# Editing an antibody Fv against a Rap1a domain protein

The target is a Rap1a immunity protein domain-containing protein from an unclassified Synechococcus.

Target sequence: MRNQSIKTLALLGGLLLATTTAKAENPYDPNSYWFGFTAGAGATLCQSVKAGIISKANGVSVFDGIRESFETDPKITEFKDDFLVAFQILKKSPDCNGVIE

Starting Fv, numbered sequentially along each chain: VH: DVQLQESGPSLVKPSQTLSLTCSVTGDSVSSQAWSWIRKFPGNRLEYMGYVSVLDLTVYNPSLKSRISITRDTSKNQYYLDLNSVTTEDTATYYCANFEGDYWGQGTLVTVSA VL: DIVLTQSPATLSVTPGNSVSLSCRASQSVRSNLHWYQQKSHESPRLLIKYASTLESGIPSRFSGSGSGTDFTLSINSVETEDFGMYFCQQAFEDPHTFGGGTKLEIK

Predicted structure:
Amino acid sequence: MRNQSIKTLALLGGLLLATTTAKAENPYDPNSYWFGFTAGAGATLCQSVKAGIISKANGVSVFDGIRESFETDPKITEFKDDFLVAFQILKKSPDCNGVIE
Amino acid sequence: DVQLQESGPSLVKPSQTLSLTCSVTGDSVSSQAWSWIRKFPGNRLEYMGYVSVLDLTVYNPSLKSRISITRDTSKNQYYLDLNSVTTEDTATYYCANFEGDYWGQGTLVTVSA
Amino acid sequence: DIVLTQSPATLSVTPGNSVSLSCRASQSVRSNLHWYQQKSHESPRLLIKYASTLESGIPSRFSGSGSGTDFTLSINSVETEDFGMYFCQQAFEDPHTFGGGTKLEIK
């Protein structure tokens, strides 16, 4: 239950945020939004793993789900470069060791 | 400079509850996650479980409902309770932080009639 | 559970020689493999974290390598203080698990 719920929450969270931003969109820069979403979600996953709240395997799975959304979800795939910039920053963080590589 | 020390009984009778205390100095028990690990005769290590920063617990399924790990921030301690022990629970018990870079000295607990 | 298989079970070495210890995981743990030393009557001591990162205060003759399922701990020029048990541990997936250990002994 916990592992499936964590994966489901991450995928739903990504889709919900994307859908909500798309509907409310106008005054926000979508590139800054998706960069910030990836950086924030990744940092939160890494801190949660460090704190013992979720396993490293679950943190990896959740982040992989976020990556997959930028590869396959037609609503956000155009922002894959923003994901990649955030990903490179997260990879360098010591807090993400073993989680985002 | 973080230091951990186990305390508790060295002899427990079968069917009773094994209760151990880990006293933490040099850091707050609330600032990180903390683990219990045991070593059986024959040099086999078993990770028993841990309590997270948010007071959530993760237990080895091999111990199921027998194990409880709790903490007390006012005493800066965390605890192991292992119910319904048998002679197979005879081991040296260690407290350690979640990252594994600080360990207590270990305490041998023998389970026998 | 992720099973860690360590080999050899016992490794005899003359001080000054170099050795390699193996740990194989039953499924990928990516870089989440840690190495511990335990001497008689002592607590485990963390040597290497995340496959290859040397823990502070550990002599540089220790090194680790590997990723995924196959991992190696290397000790260059073994010293008499290095004899004892060596365990690998995965902290990738719950429950965390240890290998069965390798005993490093003189001769």
């Amino acid at each position: 239950m916990r592992n499936q719920s964590i994966k489901t929450l991450a995928l739903l969270g990504g889709l919900l945020l994307a859908t909500t931003t798309a509907k409310a969109e106008n005054p926000y820069d979508p590139n800054s939004y998706w960069f910030g979403f990836t950086a924030g979600a990744g940092a939160t996953l890494c801190q949660s793993v460090k704190a013992g709240i979720i396993s490293k395997a679950n943190g990896v799975s959740v982040f992989d789900g976020i990556r997959e959304s930028f590869e396959t979800d037609p609503k956000i795939t155009e922002f894959k470069d923003d994901f990649l910039v955030a990903f490179q920053i997260l990879k360098k963080s010591p807090d993400c060791n073993g989680v985002i590589e | 400079d973080v230091q951990l020390q186990e305390s508790g009984p060295s002899l427990v009778k079968p069917s009773q509850t094994l209760s151990l205390t880990c006293s933490v100095t040099g850091d707050s028990v609330s600032s990180q996650a903390w683990s219990w690990i045991r070593k059986f005769p024959g040099n086999r290590l078993e990770y028993m479980g841990y309590v997270s920063v948010l007071d959530l617990t993760v237990y080895n399924p091999s111990l199921k409902s027998r194990i409880s790990i709790t903490r007390d921030t006012s005493k800066n301690q965390y605890y192991l309770d292992l119910n319904s022990v048998t002679t197979e629970d005879t081991a040296t018990y260690y407290c350690a932080n979640f990252e594994g870079d600080y360990w207590g000295q270990g305490t041998l607990v023998t389970v026998s009639a | 559970d992720i099973v860690l298989t360590q080999s050899p079970a016992t490794l005899s070495v003359t001080p000054g020689n170099s050795v390699s210890l193996s740990c194989r995981a039953s499924q990928s743990v990516r870089s989440n493999l840690h190495w511990y030393q335990q001497k008689s009557h002592e607590s485990p001591r963390l040597l290497i974290k995340y496959a290859s990162t040397l823990e502070s205060g550990i002599p540089s003759r220790f090194s680790g390598s590997g990723s995924g399922t196959d991992f190696t701990l290397s000790i260059n020029s073994v010293e008499t203080e290095d004899f004892g048990m060596y365990f690998c541990q995965q902290a990738f997936e719950d429950p965390h698990t240890f290998g069965g250990g390798t005993k490093l002994e003189i001769k």

All structures and changes in binding described here come from prediction, not measurement.

## Variant 1

Light-chain Phe92Trp, in CDR-L3, is expected to reduce affinity sharply. Phe92 rests against target Lys56, Ala57 and Val60, and its backbone hydrogen-bonds to those of the first two. With tryptophan the complex cannot be modelled reliably, perhaps because the larger ring fits this helical surface poorly. The starting design remains the baseline.

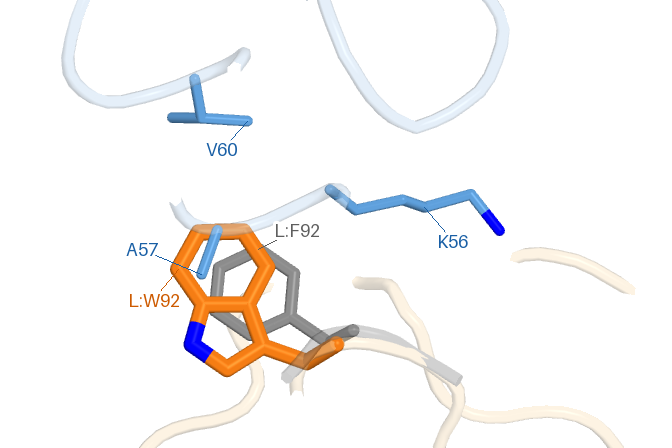
Light-chain Phe92Trp, with the old side chain gray, the new one orange, and target Lys56, Ala57 and Val60 blue. Only one of the repeated predictions is pictured each time, with dashes for its possible hydrogen bonds; only those that persist from model to model count as bonds in the text.

## Variant 2

Heavy-chain Tyr50His + Leu56Lys with light-chain Asn32Leu + Tyr50Arg is predicted to be strongly deleterious. The heavy-chain positions border target Gly52 and Ile53, while both original light-chain residues hydrogen-bond to target Lys56. Leucine cannot make that bond, and arginine may repel the lysine, but no dependable structure emerges to apportion blame.

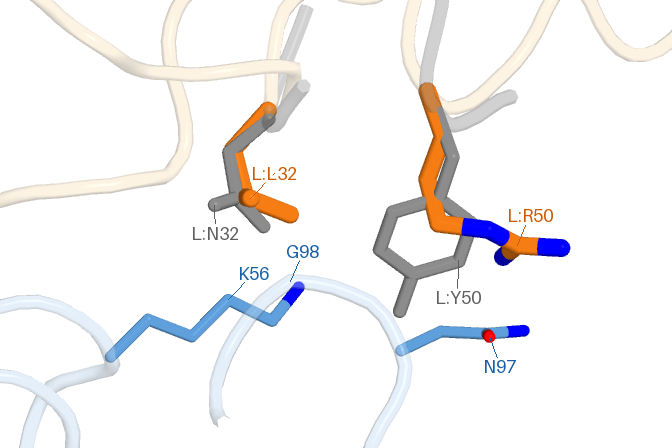
Light-chain Asn32Leu + Tyr50Arg beside target Lys56, Asn97 and Gly98.

## Variant 3

With light-chain Arg30Trp + Phe92Glu, the modelled interaction gets much weaker. The edits remove both a CDR-L1 salt bridge to target Asp64 and the ring lying against the target helix. Either loss could matter, and the binding geometry becomes uncertain.

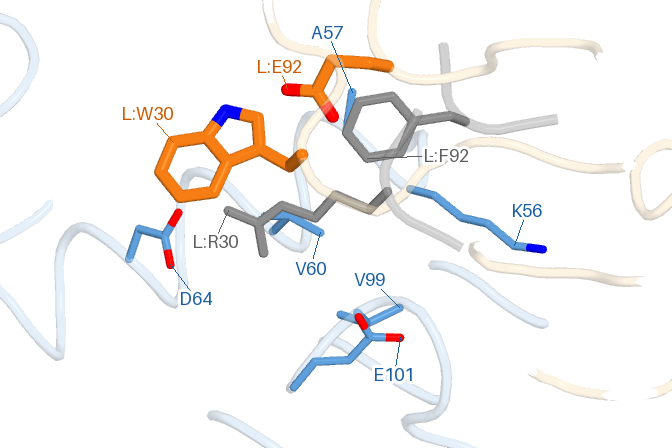
Light-chain Arg30Trp + Phe92Glu near target Lys56, Ala57, Val60 and Asp64.

## Variant 4

Light-chain Asp94Gly is predicted to be roughly neutral. This CDR-L3 aspartate only grazes target Ser55, and glycine makes no lasting contact, suggesting that the side chain contributes little. The edit is not kept.

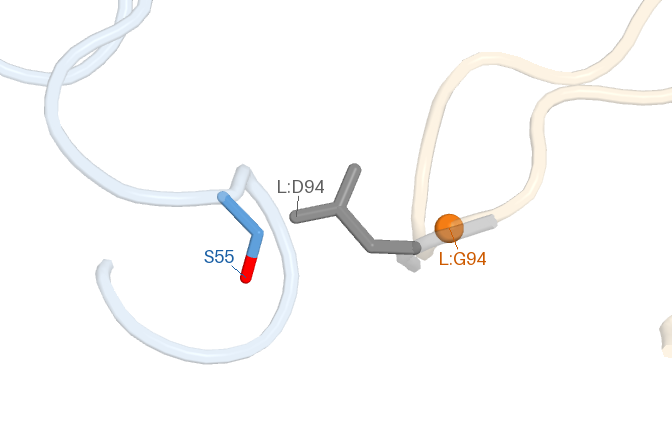
Light-chain Asp94Gly beside target Ser55.

## Variant 5

For light-chain Phe92Gly, the predicted effect is strongly negative. Glycine retains the backbone groups that bond to target Lys56 and Ala57, yet no convincing complex forms. The phenyl ring probably supplies packing and helps hold that backbone in place.

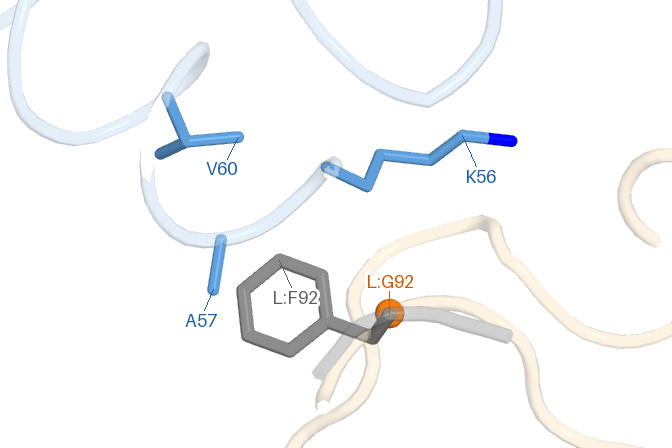
Light-chain Phe92Gly with target Lys56, Ala57 and Val60.

## Variant 6

Heavy-chain Phe98Pro + light-chain Tyr50Arg is expected to reduce affinity greatly. Proline replaces a ring touching target Gly52 and may distort CDR-H3, while arginine again brings positive charge toward target Lys56. Without a trustworthy model of the complex, both explanations remain conjecture.

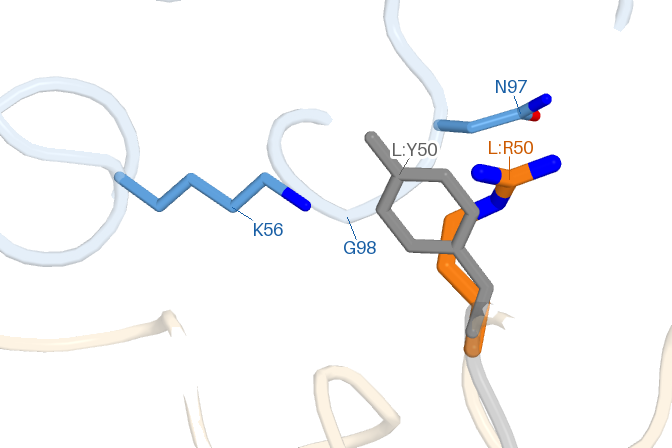
Light-chain Tyr50Arg near target Lys56, Asn97 and Gly98.

## Variant 7

Light-chain Ala91Asp is expected to enhance affinity. The CDR-L3 alanine scarcely reaches target Lys56, whereas aspartate lies against it and forms a salt bridge. Light-chain Tyr50 loses its packing against that lysine, but the charge pairing apparently outweighs the loss. This variant becomes the baseline.

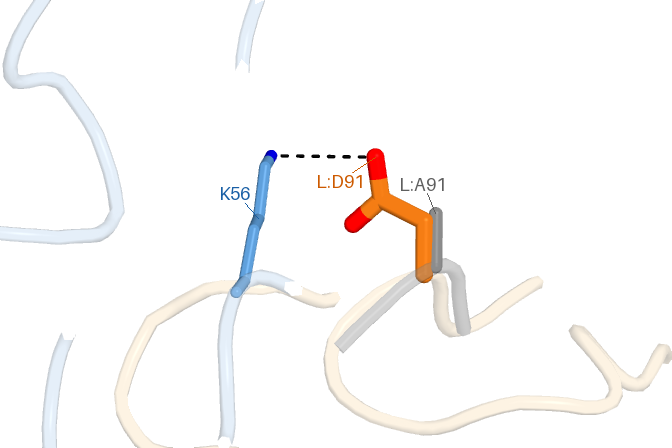
Light-chain Ala91Asp beside target Lys56.

## Variant 8

Heavy-chain Ala33Tyr + Ser52Val makes the modelled interaction far weaker. Ala33 in CDR-H1 brushes target Ala51 and Gly52, and Ser52 in CDR-H2 sits against the same glycine. The edited Fv cannot be placed with confidence, plausibly because this close approach leaves little room for added bulk.

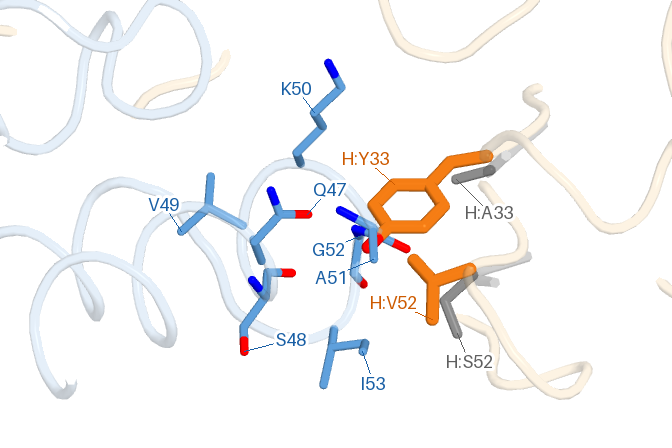
Heavy-chain Ala33Tyr + Ser52Val, laid onto the baseline pose near target Ala51, Gly52 and Ile53.

## Variant 9

The predicted effect of heavy-chain Leu54Gly with light-chain Arg30Phe + Asn32Tyr + Glu93Asp is strongly negative. Glycine gives up packing against target Ile53, and phenylalanine loses the salt bridge to target Asp64. Target Lys56 also loses its hydrogen bonds from light-chain positions 32 and 50. New contacts, including light-chain Tyr32 with target Val99 and light-chain Asp93 with target Ala57, apparently fail to compensate.

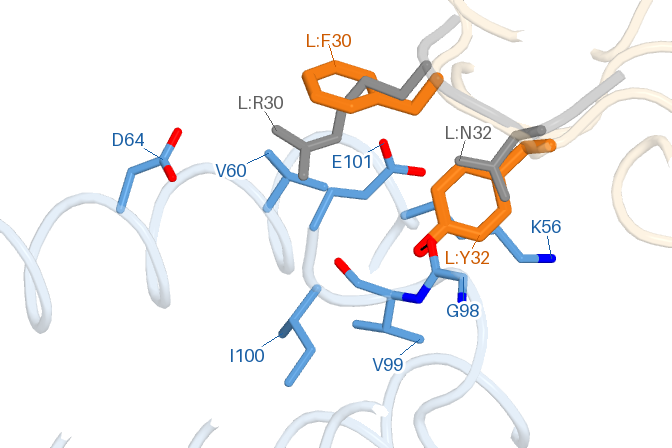
Light-chain Arg30Phe + Asn32Tyr among target Lys56, Val60, Asp64, Gly98 and Val99.

## Variant 10

Light-chain Tyr50Phe leaves predicted affinity essentially unchanged. Removing the hydroxyl ends a hydrogen bond to target Lys56, but the CDR-L2 ring still covers target Asn97 and Gly98. That bond seems dispensable, perhaps because light-chain Asp91 now engages the lysine. The baseline keeps tyrosine.

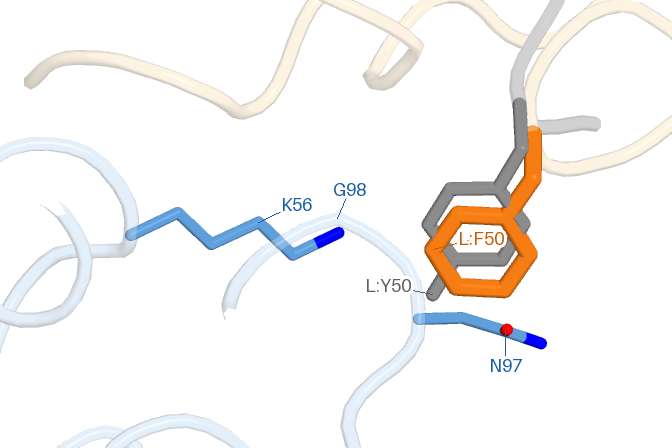
Light-chain Tyr50Phe with target Lys56, Asn97 and Gly98.

## Variant 11

Heavy-chain Glu99Tyr + light-chain Arg30Tyr is predicted to be deleterious. The CDR-H3 tyrosine gains packing and a hydrogen bond to the backbone of target Lys50, which glutamate only skimmed. Light-chain Tyr30 maintains the baseline's contact with target Val60 but loses the Asp64 salt bridge. Removing two charges complementary to the target may cost more than the new contacts return.

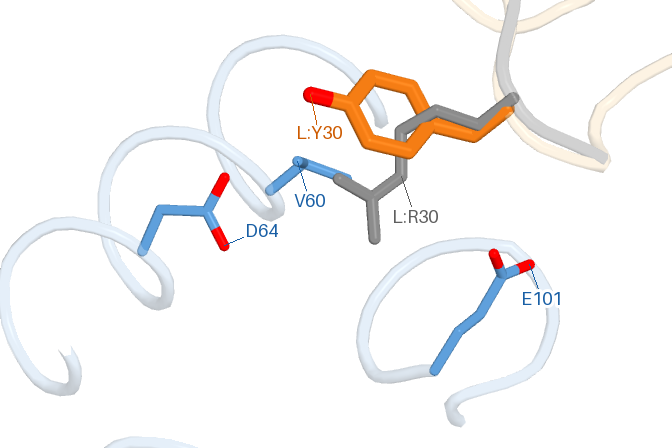
Light-chain Arg30Tyr near target Val60, Asp64 and Glu101.

## Variant 12

With heavy-chain Phe98Leu + light-chain Arg30Tyr, the modelled interaction gets stronger. Leucine exchanges packing against target Gly52 for glancing contacts with target Val49, Lys50 and Gly52, and tyrosine again loses the salt bridge. These contacts do not explain the gain. Comparison with variant 11 suggests that the accompanying heavy-chain edit matters, although neither edit is tested alone. Both enter the baseline.

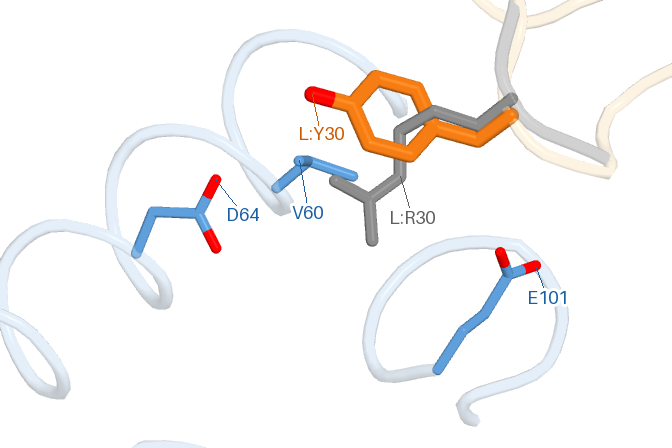
Light-chain Arg30Tyr beside target Val60, Asp64 and Glu101.

## Variant 13

Light-chain Asn32Tyr is expected to reduce affinity substantially. The CDR-L1 asparagine hydrogen-bonds to target Lys56 and the backbone of Gly98. Tyrosine reaches further across the target, touching Val60 and bonding to the Val99 backbone, but forfeits both original bonds. A compact, well-placed amide appears to be worth more here than broader contact.

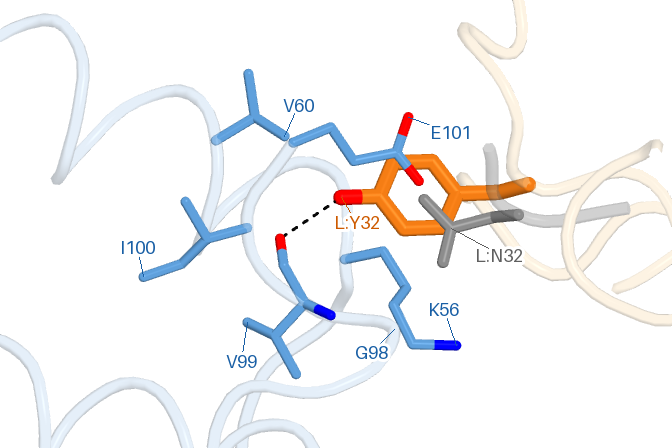
Light-chain Asn32Tyr among target Lys56, Val60, Gly98 and Val99.

## Variant 14

Heavy-chain Ala33Tyr alone is predicted to be highly deleterious. Alanine lightly touches target Ala51 and Gly52, whereas tyrosine yields no credible bound arrangement, probably through crowding. This edit could therefore suffice to explain variant 8, leaving the effect of heavy-chain Ser52Val unknown.

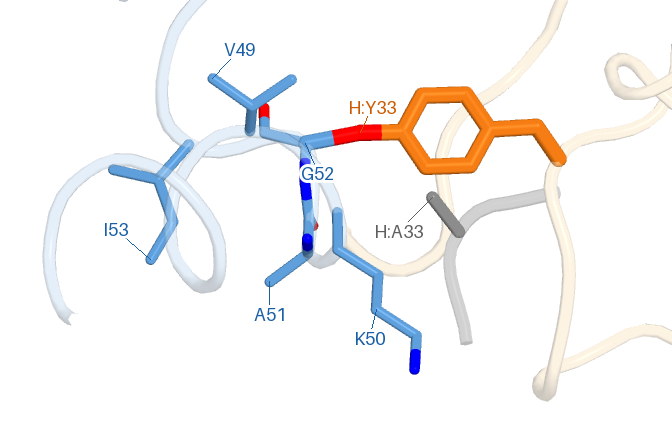
Heavy-chain Ala33Tyr beside target Val49 through Ile53.

## Variant 15

For heavy-chain Leu56Asp with light-chain Tyr30Leu + Tyr50Phe + Glu93Asp, the predicted effect is positive. In the light chain, Leu30 preserves contact with target Val60, Phe50 stays against target Asn97 and Gly98, and Asp93 settles onto target Ala57, although Phe92 loses touch with Val60.

Heavy-chain position 56 gives up a marginal contact with target Ile53, while the unedited heavy-chain Glu99 gains a salt bridge to target Lys50. The added packing and charge pair may account for the gain, but no single edit can be credited. All four join the baseline.

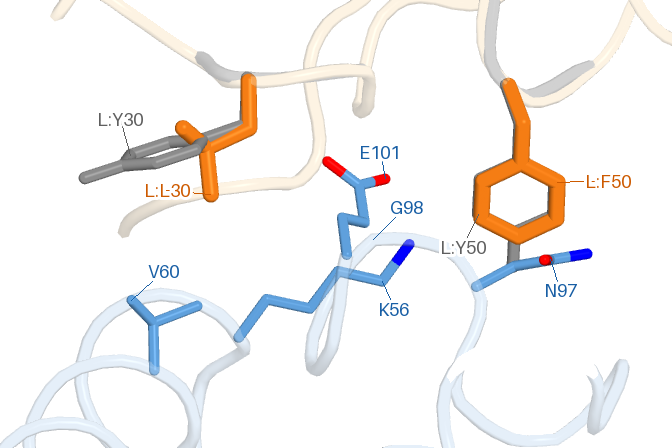
Light-chain Tyr30Leu + Tyr50Phe near target Val60, Asn97 and Gly98, with the previous binder laid onto the new pose.

## Variant 16

Light-chain Asp91Gly + Phe92Trp makes the modelled interaction much weaker. Glycine abolishes the salt bridge to target Lys56, and tryptophan leaves target Ala57 for the stretch from Gly98 to Glu101. The Fv shifts, moving the backbone hydrogen bond of heavy-chain Val53 from target Ala51 to Gly52. Variants 1 and 7 suggest that both edits contribute. The baseline stands.

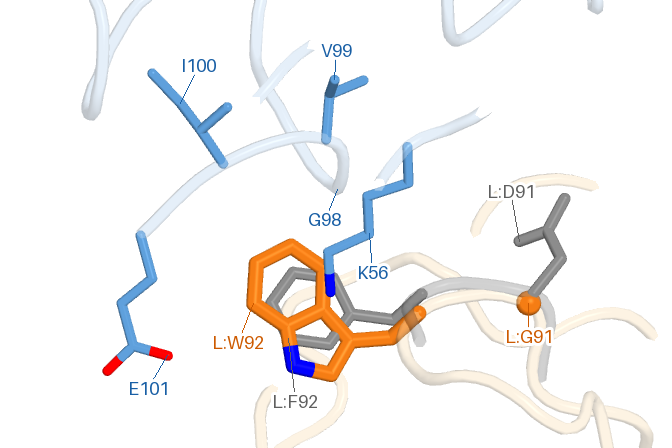
Light-chain Asp91Gly + Phe92Trp near target Lys56 and Gly98 through Glu101, with the previous binder laid onto the new pose.

## What the predictions favor

The best design is variant 15, with a confidently modelled interface and much stronger predicted binding than the start. It carries heavy-chain Leu56Asp + Phe98Leu and light-chain Arg30Leu + Tyr50Phe + Ala91Asp + Glu93Asp.

Final Fv: VH: DVQLQESGPSLVKPSQTLSLTCSVTGDSVSSQAWSWIRKFPGNRLEYMGYVSVLDDTVYNPSLKSRISITRDTSKNQYYLDLNSVTTEDTATYYCANLEGDYWGQGTLVTVSA VL: DIVLTQSPATLSVTPGNSVSLSCRASQSVLSNLHWYQQKSHESPRLLIKFASTLESGIPSRFSGSGSGTDFTLSINSVETEDFGMYFCQQDFDDPHTFGGGTKLEIK

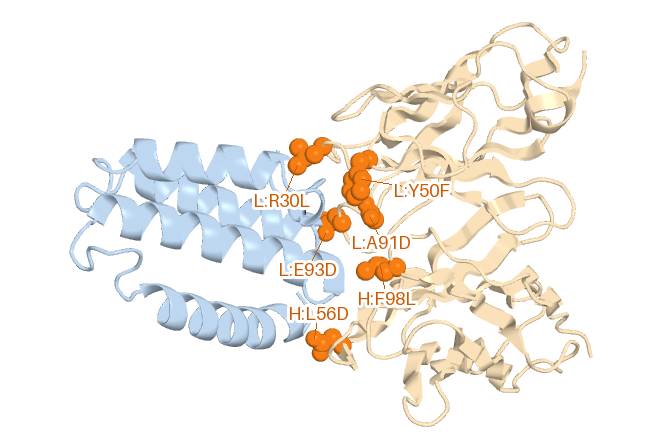
The final complex, with the target pale blue, the binder pale orange and side chains that differ from the start as orange spheres.

The predictions favor a light chain organized around target Lys56: aspartate at position 91 for a salt bridge, asparagine at 32 for hydrogen bonds, and phenylalanine at 92 for packing. Light-chain position 50 suits an aromatic ring over target Asn97 and Gly98, with the hydroxyl optional. Light-chain position 30 can be hydrophobic against target Val60, without a salt bridge to Asp64.

In the heavy chain, the models favor a small residue at 33, with Tyr50, Ser52, Val53 and Leu54 fitted around target Ala51 to Ile53, and Glu99 paired with target Lys50.

The predictions argue against bulky rings at heavy-chain 33 or light-chain 32, and against enlarging or removing the ring at light-chain 92. Arginine at light-chain 50, beside target Lys56, also looks unfavorable, though it appears only alongside other edits.